# Nanobody substitutions against an HTH hxlR-type domain-containing protein

Target sequence: MPTLTATARRNEARETYNAFLATCPAHQLLARISDKWVSLVLSALSNGPMRYSDLSRKIAGASQKMLTQTLRTLERDGLVSREVTPSVPVRVDYALTELGASLMPVIRAVKDWSERNITSVLAARQSYDLGATSR

Starting nanobody, numbered sequentially along the chain: QVQLVESGGGLVQAGGSLRLSCAASGFTNSNYSFHWYRQAPGKEREWVAAIYYIGNITHYADSVKGRFTISRDNAKNTVYLQMNSLKPEDTAVYYCNVREERGGGISIQYWGQGTQVTVSA

Co-folded model of the target and the binder:
Amino acid sequence: MPTLTATARRNEARETYNAFLATCPAHQLLARISDKWVSLVLSALSNGPMRYSDLSRKIAGASQKMLTQTLRTLERDGLVSREVTPSVPVRVDYALTELGASLMPVIRAVKDWSERNITSVLAARQSYDLGATSR
Amino acid sequence: QVQLVESGGGLVQAGGSLRLSCAASGFTNSNYSFHWYRQAPGKEREWVAAIYYIGNITHYADSVKGRFTISRDNAKNTVYLQMNSLKPEDTAVYYCNVREERGGGISIQYWGQGTQVTVSA
């Protein structure tokens, strides 16, 4: 059996690691909570249950398809639930579940850190980019 | 059978304080979130605050944030709403609500009878 070259060994290791990341449920969840629409929906629902139309108005720029898909994803992950109130007409509200509510401190911490530090991050990026250009 | 009994309502002058209580019984476990709702005459019932079992996380409607504090005593299966800096706009019947999460993304709600809060100018 032929021995792999050093480049082939590095490529195989990279592919194995990337495959692991793609299938890791925790890593998939982290990617999901970074989604702009997921974050906006969860933040809106942290102010109480909302009907679809109320969410649509509060989250400017989300298409109906995008909002519907986002809500469906959040329901599937157990972060949001639908609450049906038997009235005329029937009222359906979306609300945070226990699990969804427990995620909000994490989202808030990331948001707060980002808002506090984005100027420093952009300054560092600019400095790095100017240094590369100067070389 | 599930029972929710609110108490602590009454008449108070603007700027005053009240503490509402809701005693819960008939649950088979203690893993429920507690919510307060209110309904003013001629208006839809509106959500006020929640306290979740996981992490004792609290959320508030914007209209009450900074003035109201929700808390729970798990040993007594009781939730409280401390209402400070009350305004005439806070006048409403306040309802205790418990949410039981079911599979498939559905929640079942239980309601108390309500307690009247009246804030005079």

All structures and effects on binding described here were computed, not measured.

## Step 1: I54F, H59S, S107Y

The starting design was the first reference. Its Ile54 touched target Glu98 and Ser102, His59 touched target Ser46, Ala101 and Met104, and Ser107 hydrogen-bonded to target Ser81 and Arg82. Predicted binding was impaired.

Phe54 kept its contacts, but Ser59 only grazed Ser46. Tyr107 leaned against target Ser81 and Thr97, and both it and binder Gly105 lost their backbone bonds to Arg82, suggesting that bulk had displaced CDR3.

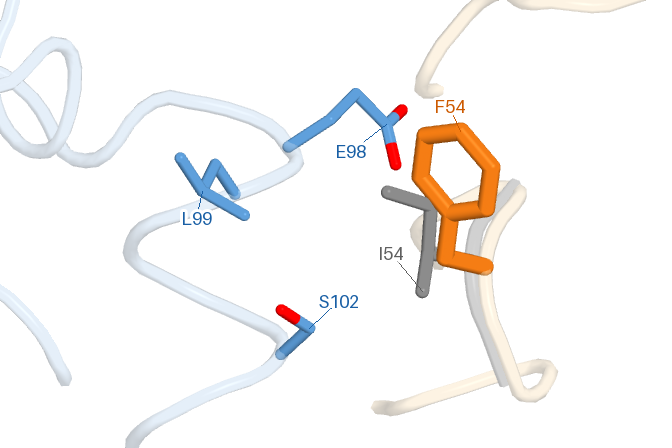
I54F beside target Glu98 and Ser102, with the old side chain gray, the new one orange and target residues blue. Dashes in these pictures mark polar contacts in a single prediction; the discussion ignores those that don't recur across predictions.

## Step 2: Y52V, R99F, S107R

Binder Tyr52 rested against target Glu98 and Ala101, Arg99 formed a salt bridge with target Glu83, and Ser107 bonded to target Ser81 and Arg82. The variant was predicted to be far less able to bind.

No reliable complex emerged. Losing a ring and a charge pair may both have mattered.

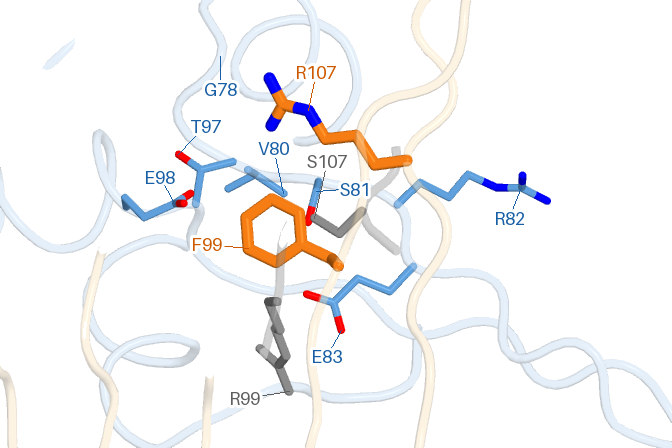
S107R and R99F near target Ser81, Arg82 and Glu83.

## Step 3: S33N, S107E, Q109T

Binder Ser33 in CDR1 made a backbone hydrogen bond to target Glu98, while Ser107 and Gln109 bonded to the target's Ser81–Glu83 strand. Much predicted affinity was lost.

The binder's placement was uncertain, though Glu107 might have been repelled by target Glu83.

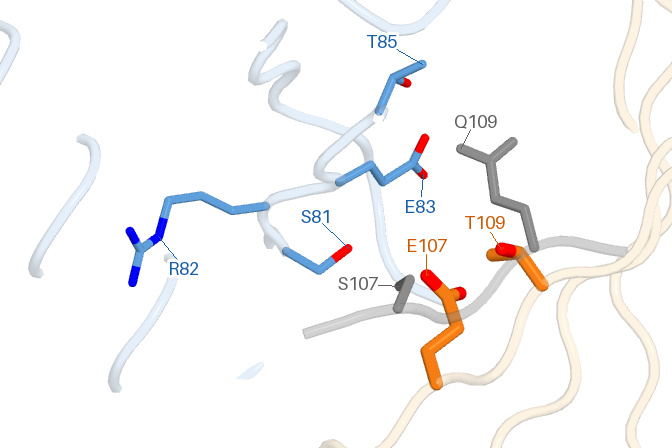
S107E and Q109T, laid onto the reference pose, near target Ser81, Arg82 and Glu83.

## Step 4: Y52T, Y53N, I54P

All three CDR2 residues met target Glu98, Tyr53 and Ile54 through backbone hydrogen bonds. Predicted affinity was severely compromised.

The variant found no convincing position. Proline has no backbone NH to donate and may have distorted the loop.

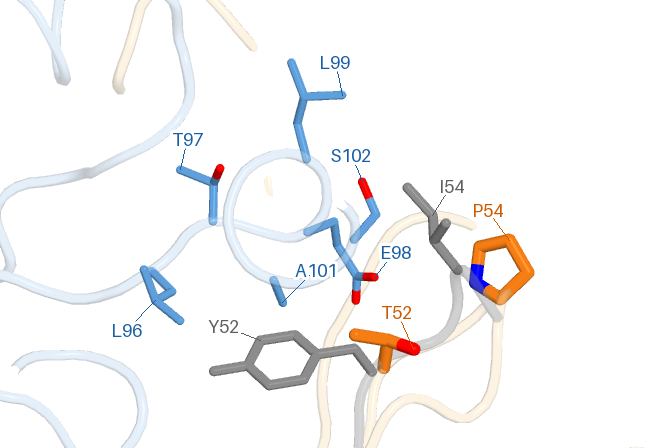
Y52T and I54P, laid onto the reference pose, near target Glu98, Ala101 and Ser102.

## Step 5: Y52F, G55L, E100V

Binder Tyr52 touched target Glu98 and Ala101, while Gly55 and Glu100 had no stable contact. Predicted affinity rose, and this variant became the reference.

Phe52 spread across target Leu96, Thr97, Glu98 and Ala101. Leu55 lay against Glu98 and bonded to it through the backbone, while Val100 made no lasting contact. Binder Ile57, Arg99 and Glu101 newly reached target Ala101, Ala95 and Ser81, respectively. Binder Ser33, Glu44 and Ile54 released target Glu98, Arg91 and Ser102, respectively. Closer nonpolar cover of the target helix may explain the gain, but no substitution was isolated.

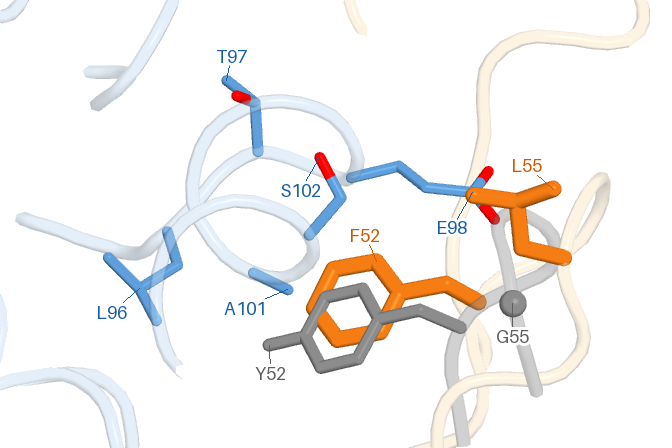
Y52F and G55L beside target Leu96, Thr97, Glu98 and Ala101.

## Step 6: F52L, I54L, I57L

Binder Phe52 covered target Leu96–Glu98 and Ala101, Ile54 met target Glu98, and Ile57 touched target Ala101 and Ser102. Modelled binding fell steeply.

No dependable arrangement was found. All three positions stayed hydrophobic, so shape probably mattered too.

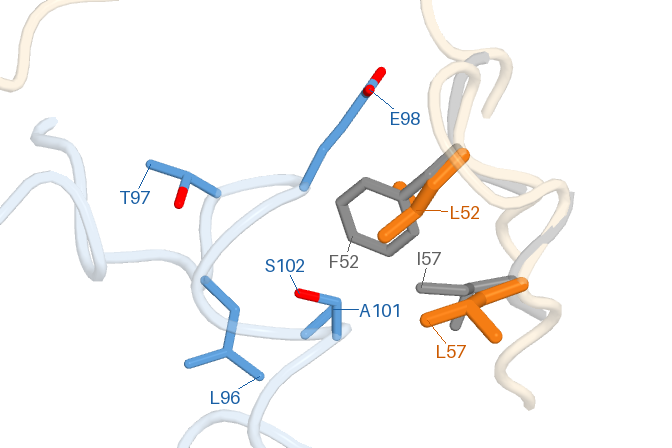
F52L and I57L near target Glu98, Ala101 and Ser102.

## Step 7: L55F, I57K, R99I

Binder Leu55 lay against target Glu98, Ile57 against target Ala101 and Ser102, and Arg99 against target Ala95. Predicted binding was badly impaired.

The complex was poorly defined. Lys57 may have brought charge to a patch better suited to hydrocarbon.

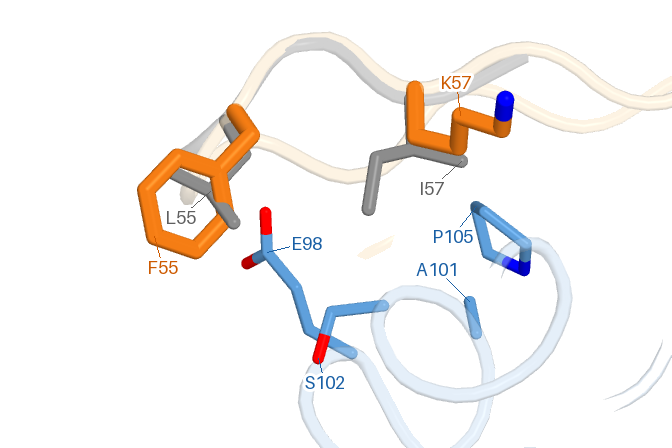
L55F and I57K, laid onto the reference pose, near target Glu98, Ala101 and Ser102.

## Step 8: I54T, I57A, R99F

Binder Ile54 and Ile57 covered target Glu98, Ala101 and Ser102, and Arg99 reached target Ala95. The variant was expected to be much less able to bind.

Its position remained unresolved. Smaller CDR2 side chains plausibly left the helix exposed, and Phe99 offered no charge to nearby target Glu83.

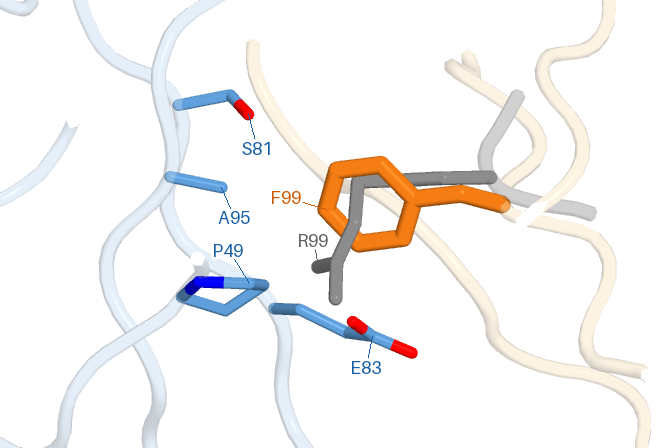
R99F near target Pro49, Ser81, Glu83 and Ala95.

## Step 9: I54V, L55I, R99K

Binder Ile54 and Leu55 both touched target Glu98 and bonded to it through their backbones, while Arg99 touched target Ala95. A large share of predicted affinity was lost.

Val54 kept its contacts, but Ile55 left Glu98 for target Ser102. Lys99 traded Ala95 for a salt bridge with target Glu83, and binder Glu101 exchanged its bond to target Ser81 for one to the Glu98 backbone. The salt bridge apparently could not offset these shifts.

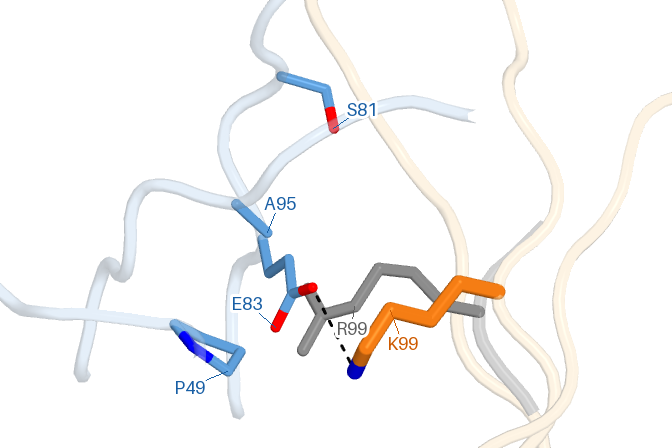
R99K near target Ser81, Glu83 and Ala95.

## Step 10: F52L, L55W, R99N

Binder Phe52 and Leu55 met the target around Glu98, and Arg99 touched target Ala95. Computed affinity was heavily compromised.

No trustworthy pose resulted. Trp55 may have crowded the helix, although F52L had also been part of the decline in step 6.

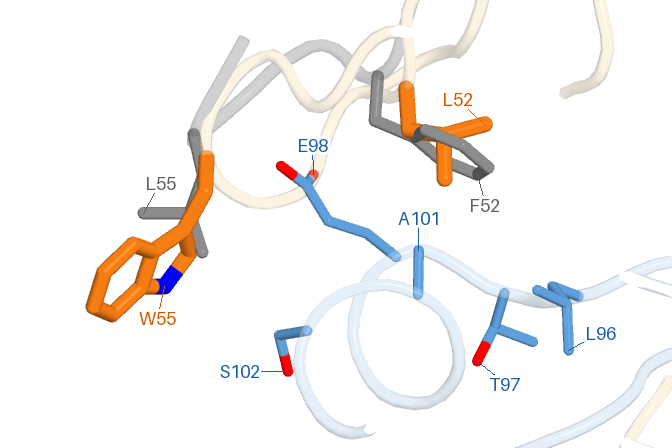
F52L and L55W, laid onto the reference pose, near target Thr97, Glu98 and Ala101.

## Step 11: I54N, G105M, I106V

Binder Ile54 touched target Glu98, Gly105 paired backbones with target Arg82, and Ile106 leaned on that arginine. Predicted affinity fell sharply.

Asn54 retained only its backbone bond, and Val106 scarcely reached Arg82. Met105 kept the pairing and added target Glu75, Gly78 and Ser81. However, binder Arg99 and Glu101 lost their contacts, and binder Lys65 approached the like-charged target Arg108. These costs probably outweighed the added surface.

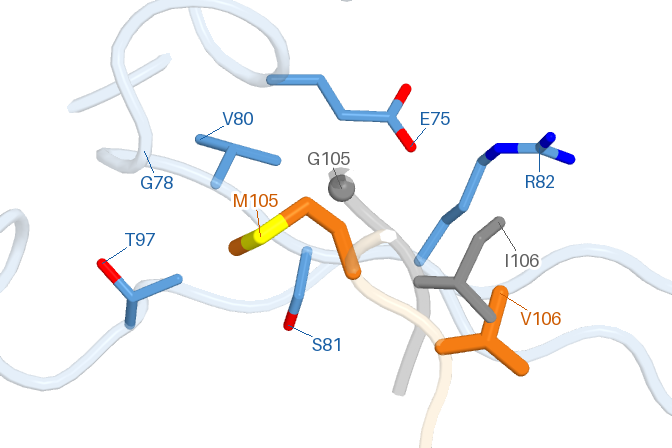
G105M and I106V near target Glu75, Gly78, Ser81 and Arg82.

## Step 12: L55M, E101I, Q109Y

Binder Leu55 met target Glu98, Glu101 bonded to target Ser81 and touched Thr97, and Gln109 touched target Glu83. Modelled binding dropped a long way.

The binder could not be placed reliably. Ile101 lacked a side-chain acceptor for Ser81, which may have contributed.

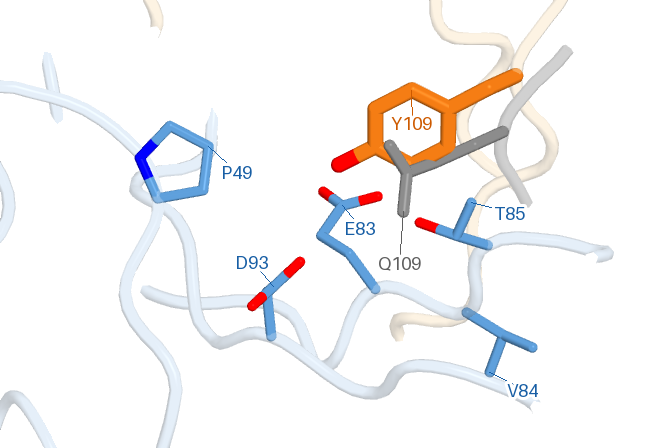
Q109Y near target Glu83, Thr85 and Asp93.

## Step 13: F52R, Y53K, E101Q

Binder Phe52 covered target Leu96–Glu98 and Ala101, Tyr53 brushed Glu98, and Glu101 bonded to target Ser81. Predicted binding was greatly impaired.

No clear binding mode appeared. Positive charge near Glu98 seemingly could not replace the ring's fit.

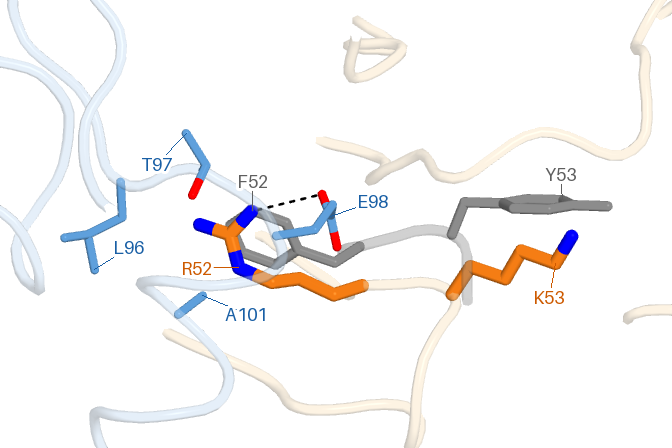
F52R and Y53K near target Thr97, Glu98 and Ala101.

## Step 14: F52Y, R99Y, I106R

Binder Phe52 lay over target Leu96–Glu98 and Ala101, Arg99 touched target Ala95, and Ile106 touched target Arg82. The variant was predicted to bind far less well.

Tyr52 kept the same partners, Tyr99 touched target Pro49, Glu83 and Ala95, and Arg106 skimmed target Arg82 and Val84. Binder Glu101 lost its bond to target Ser81. These modest changes did not explain so large a drop.

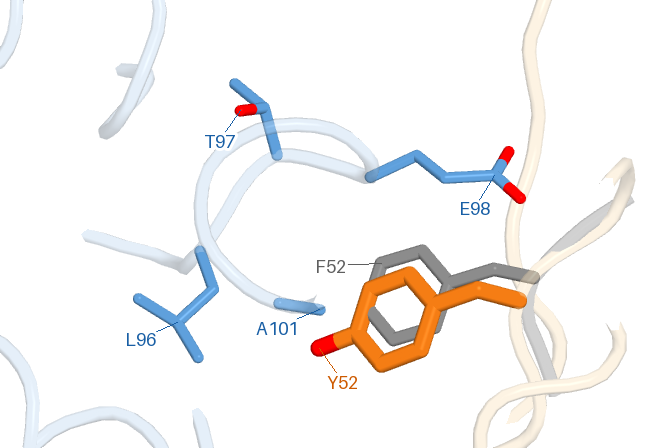
F52Y beside target Leu96, Thr97, Glu98 and Ala101.

## Step 15: E101D, G105L, S107R

Binder Glu101 and Ser107 bonded to target Ser81, and Gly105 and Ser107 paired backbones with target Arg82. The predicted loss of affinity was large.

The pose was again uncertain. Asp101 may have been too short, and Arg107 too bulky beside the strand.

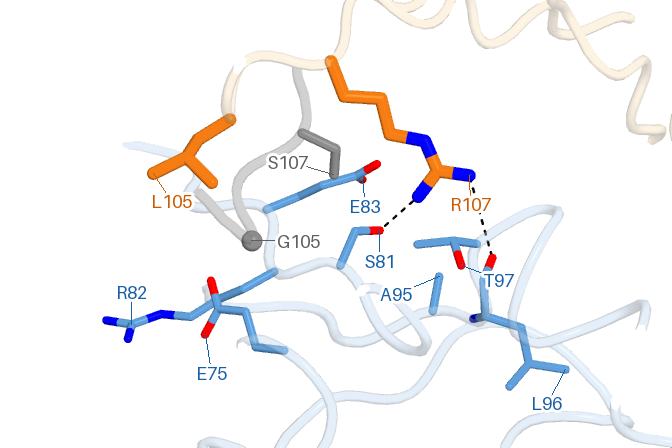
S107R and G105L near target Glu75, Ser81, Arg82 and Glu83.

## Step 16: I106R, S107A, Q109S

Binder Ile106 touched target Arg82, Ser107 bonded to target Ser81 and Arg82, and Gln109 touched target Glu83. Predicted affinity improved, making this variant the reference.

Ala107 gave up the Ser81 bond but kept the backbone pairing, and binder Arg99 now bonded to Ser81's side chain and backbone. Ser109 gained backbone and side-chain bonds to Glu83. Arg106 lay against Arg82 despite their like charges. Smaller residues probably let CDR3 settle against the strand, though individual contributions were not separated.

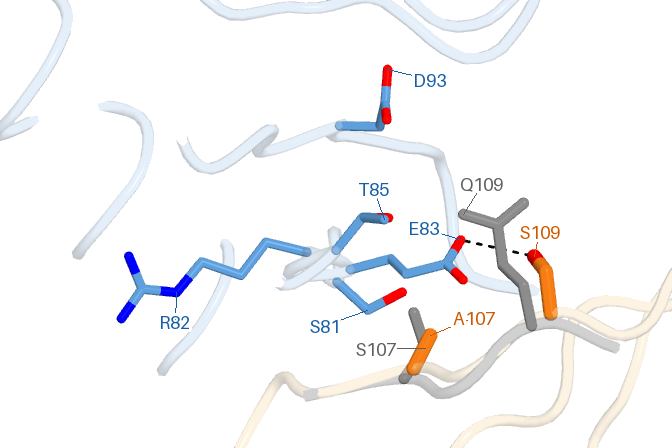
S107A and Q109S beside target Ser81, Arg82 and Glu83.

## Step 17: N29L, N56G, I108V

Binder Asn29 had no consistent contact, Asn56 grazed target Glu98, and Ile108 grazed target Glu83. Predicted affinity stayed about where it was, so the reference was retained.

The new residues were equally peripheral, which likely explains the tolerance.

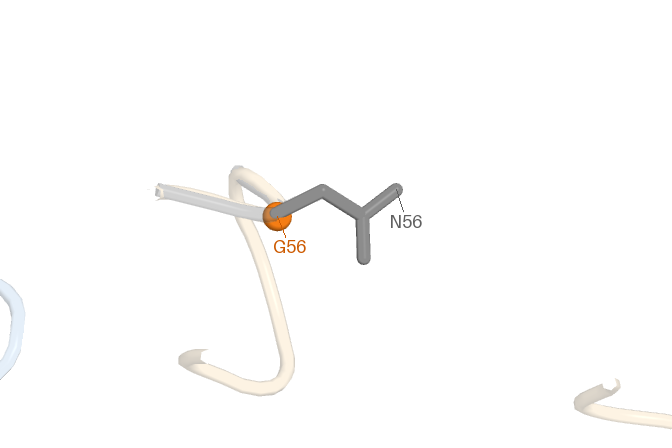
N56G, with no target residue close enough to be drawn.

## The final design and what the target wants

The best design came from step 16 and carried Y52F, G55L, E100V, I106R, S107A and Q109S. It was predicted to bind far better than the start, with moderate confidence in its interface.

Final sequence: QVQLVESGGGLVQAGGSLRLSCAASGFTNSNYSFHWYRQAPGKEREWVAAIFYILNITHYADSVKGRFTISRDNAKNTVYLQMNSLKPEDTAVYYCNVRVERGGGRAISYWGQGTQVTVSA

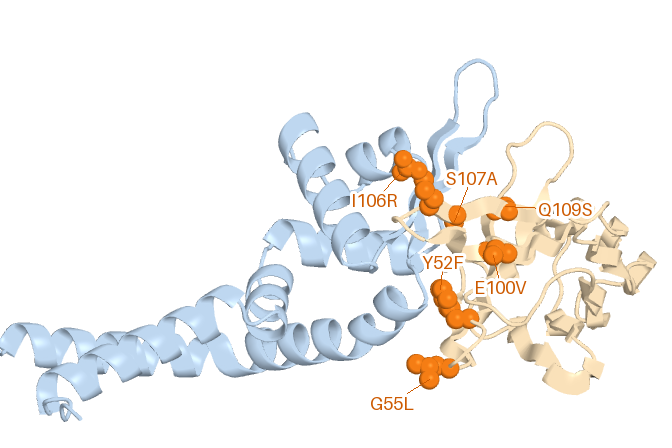
The final complex, with the target pale blue, the binder pale orange and side chains that differ from the start as orange spheres.

Over the target helix at Glu98–Ser102, the predictions favored a ring at binder position 52, with phenylalanine in the best design, alongside nonpolar Ile54, Leu55 and Ile57. The backbones of 54 and 55 bonded to Glu98.

Along the target's Ser81–Glu83 strand, they favored backbone pairing through binder Gly105 and Ala107, and small side chains at 107 and 109. Binder Arg99 supplied hydrogen bonds to Ser81 and a salt bridge to Glu83, while binder Glu101 also bonded to Ser81. Arg106 appeared in both a gain and a loss, so its value remained open.

At the target's Ser46–Arg51 stretch, binder His59 bonded to Ser46, Trp47 covered Asn47–Pro49, His35 touched Pro49, and Glu44 formed a salt bridge with Arg51. Of these, only His59 was varied.

Because substitutions always came in threes, the cautions are inferences. The predictions argued against losing the ring at 52, shrinking or charging the nonpolar CDR2 contacts, replacing Arg99 or Glu101, and adding bulk at 105 or 107.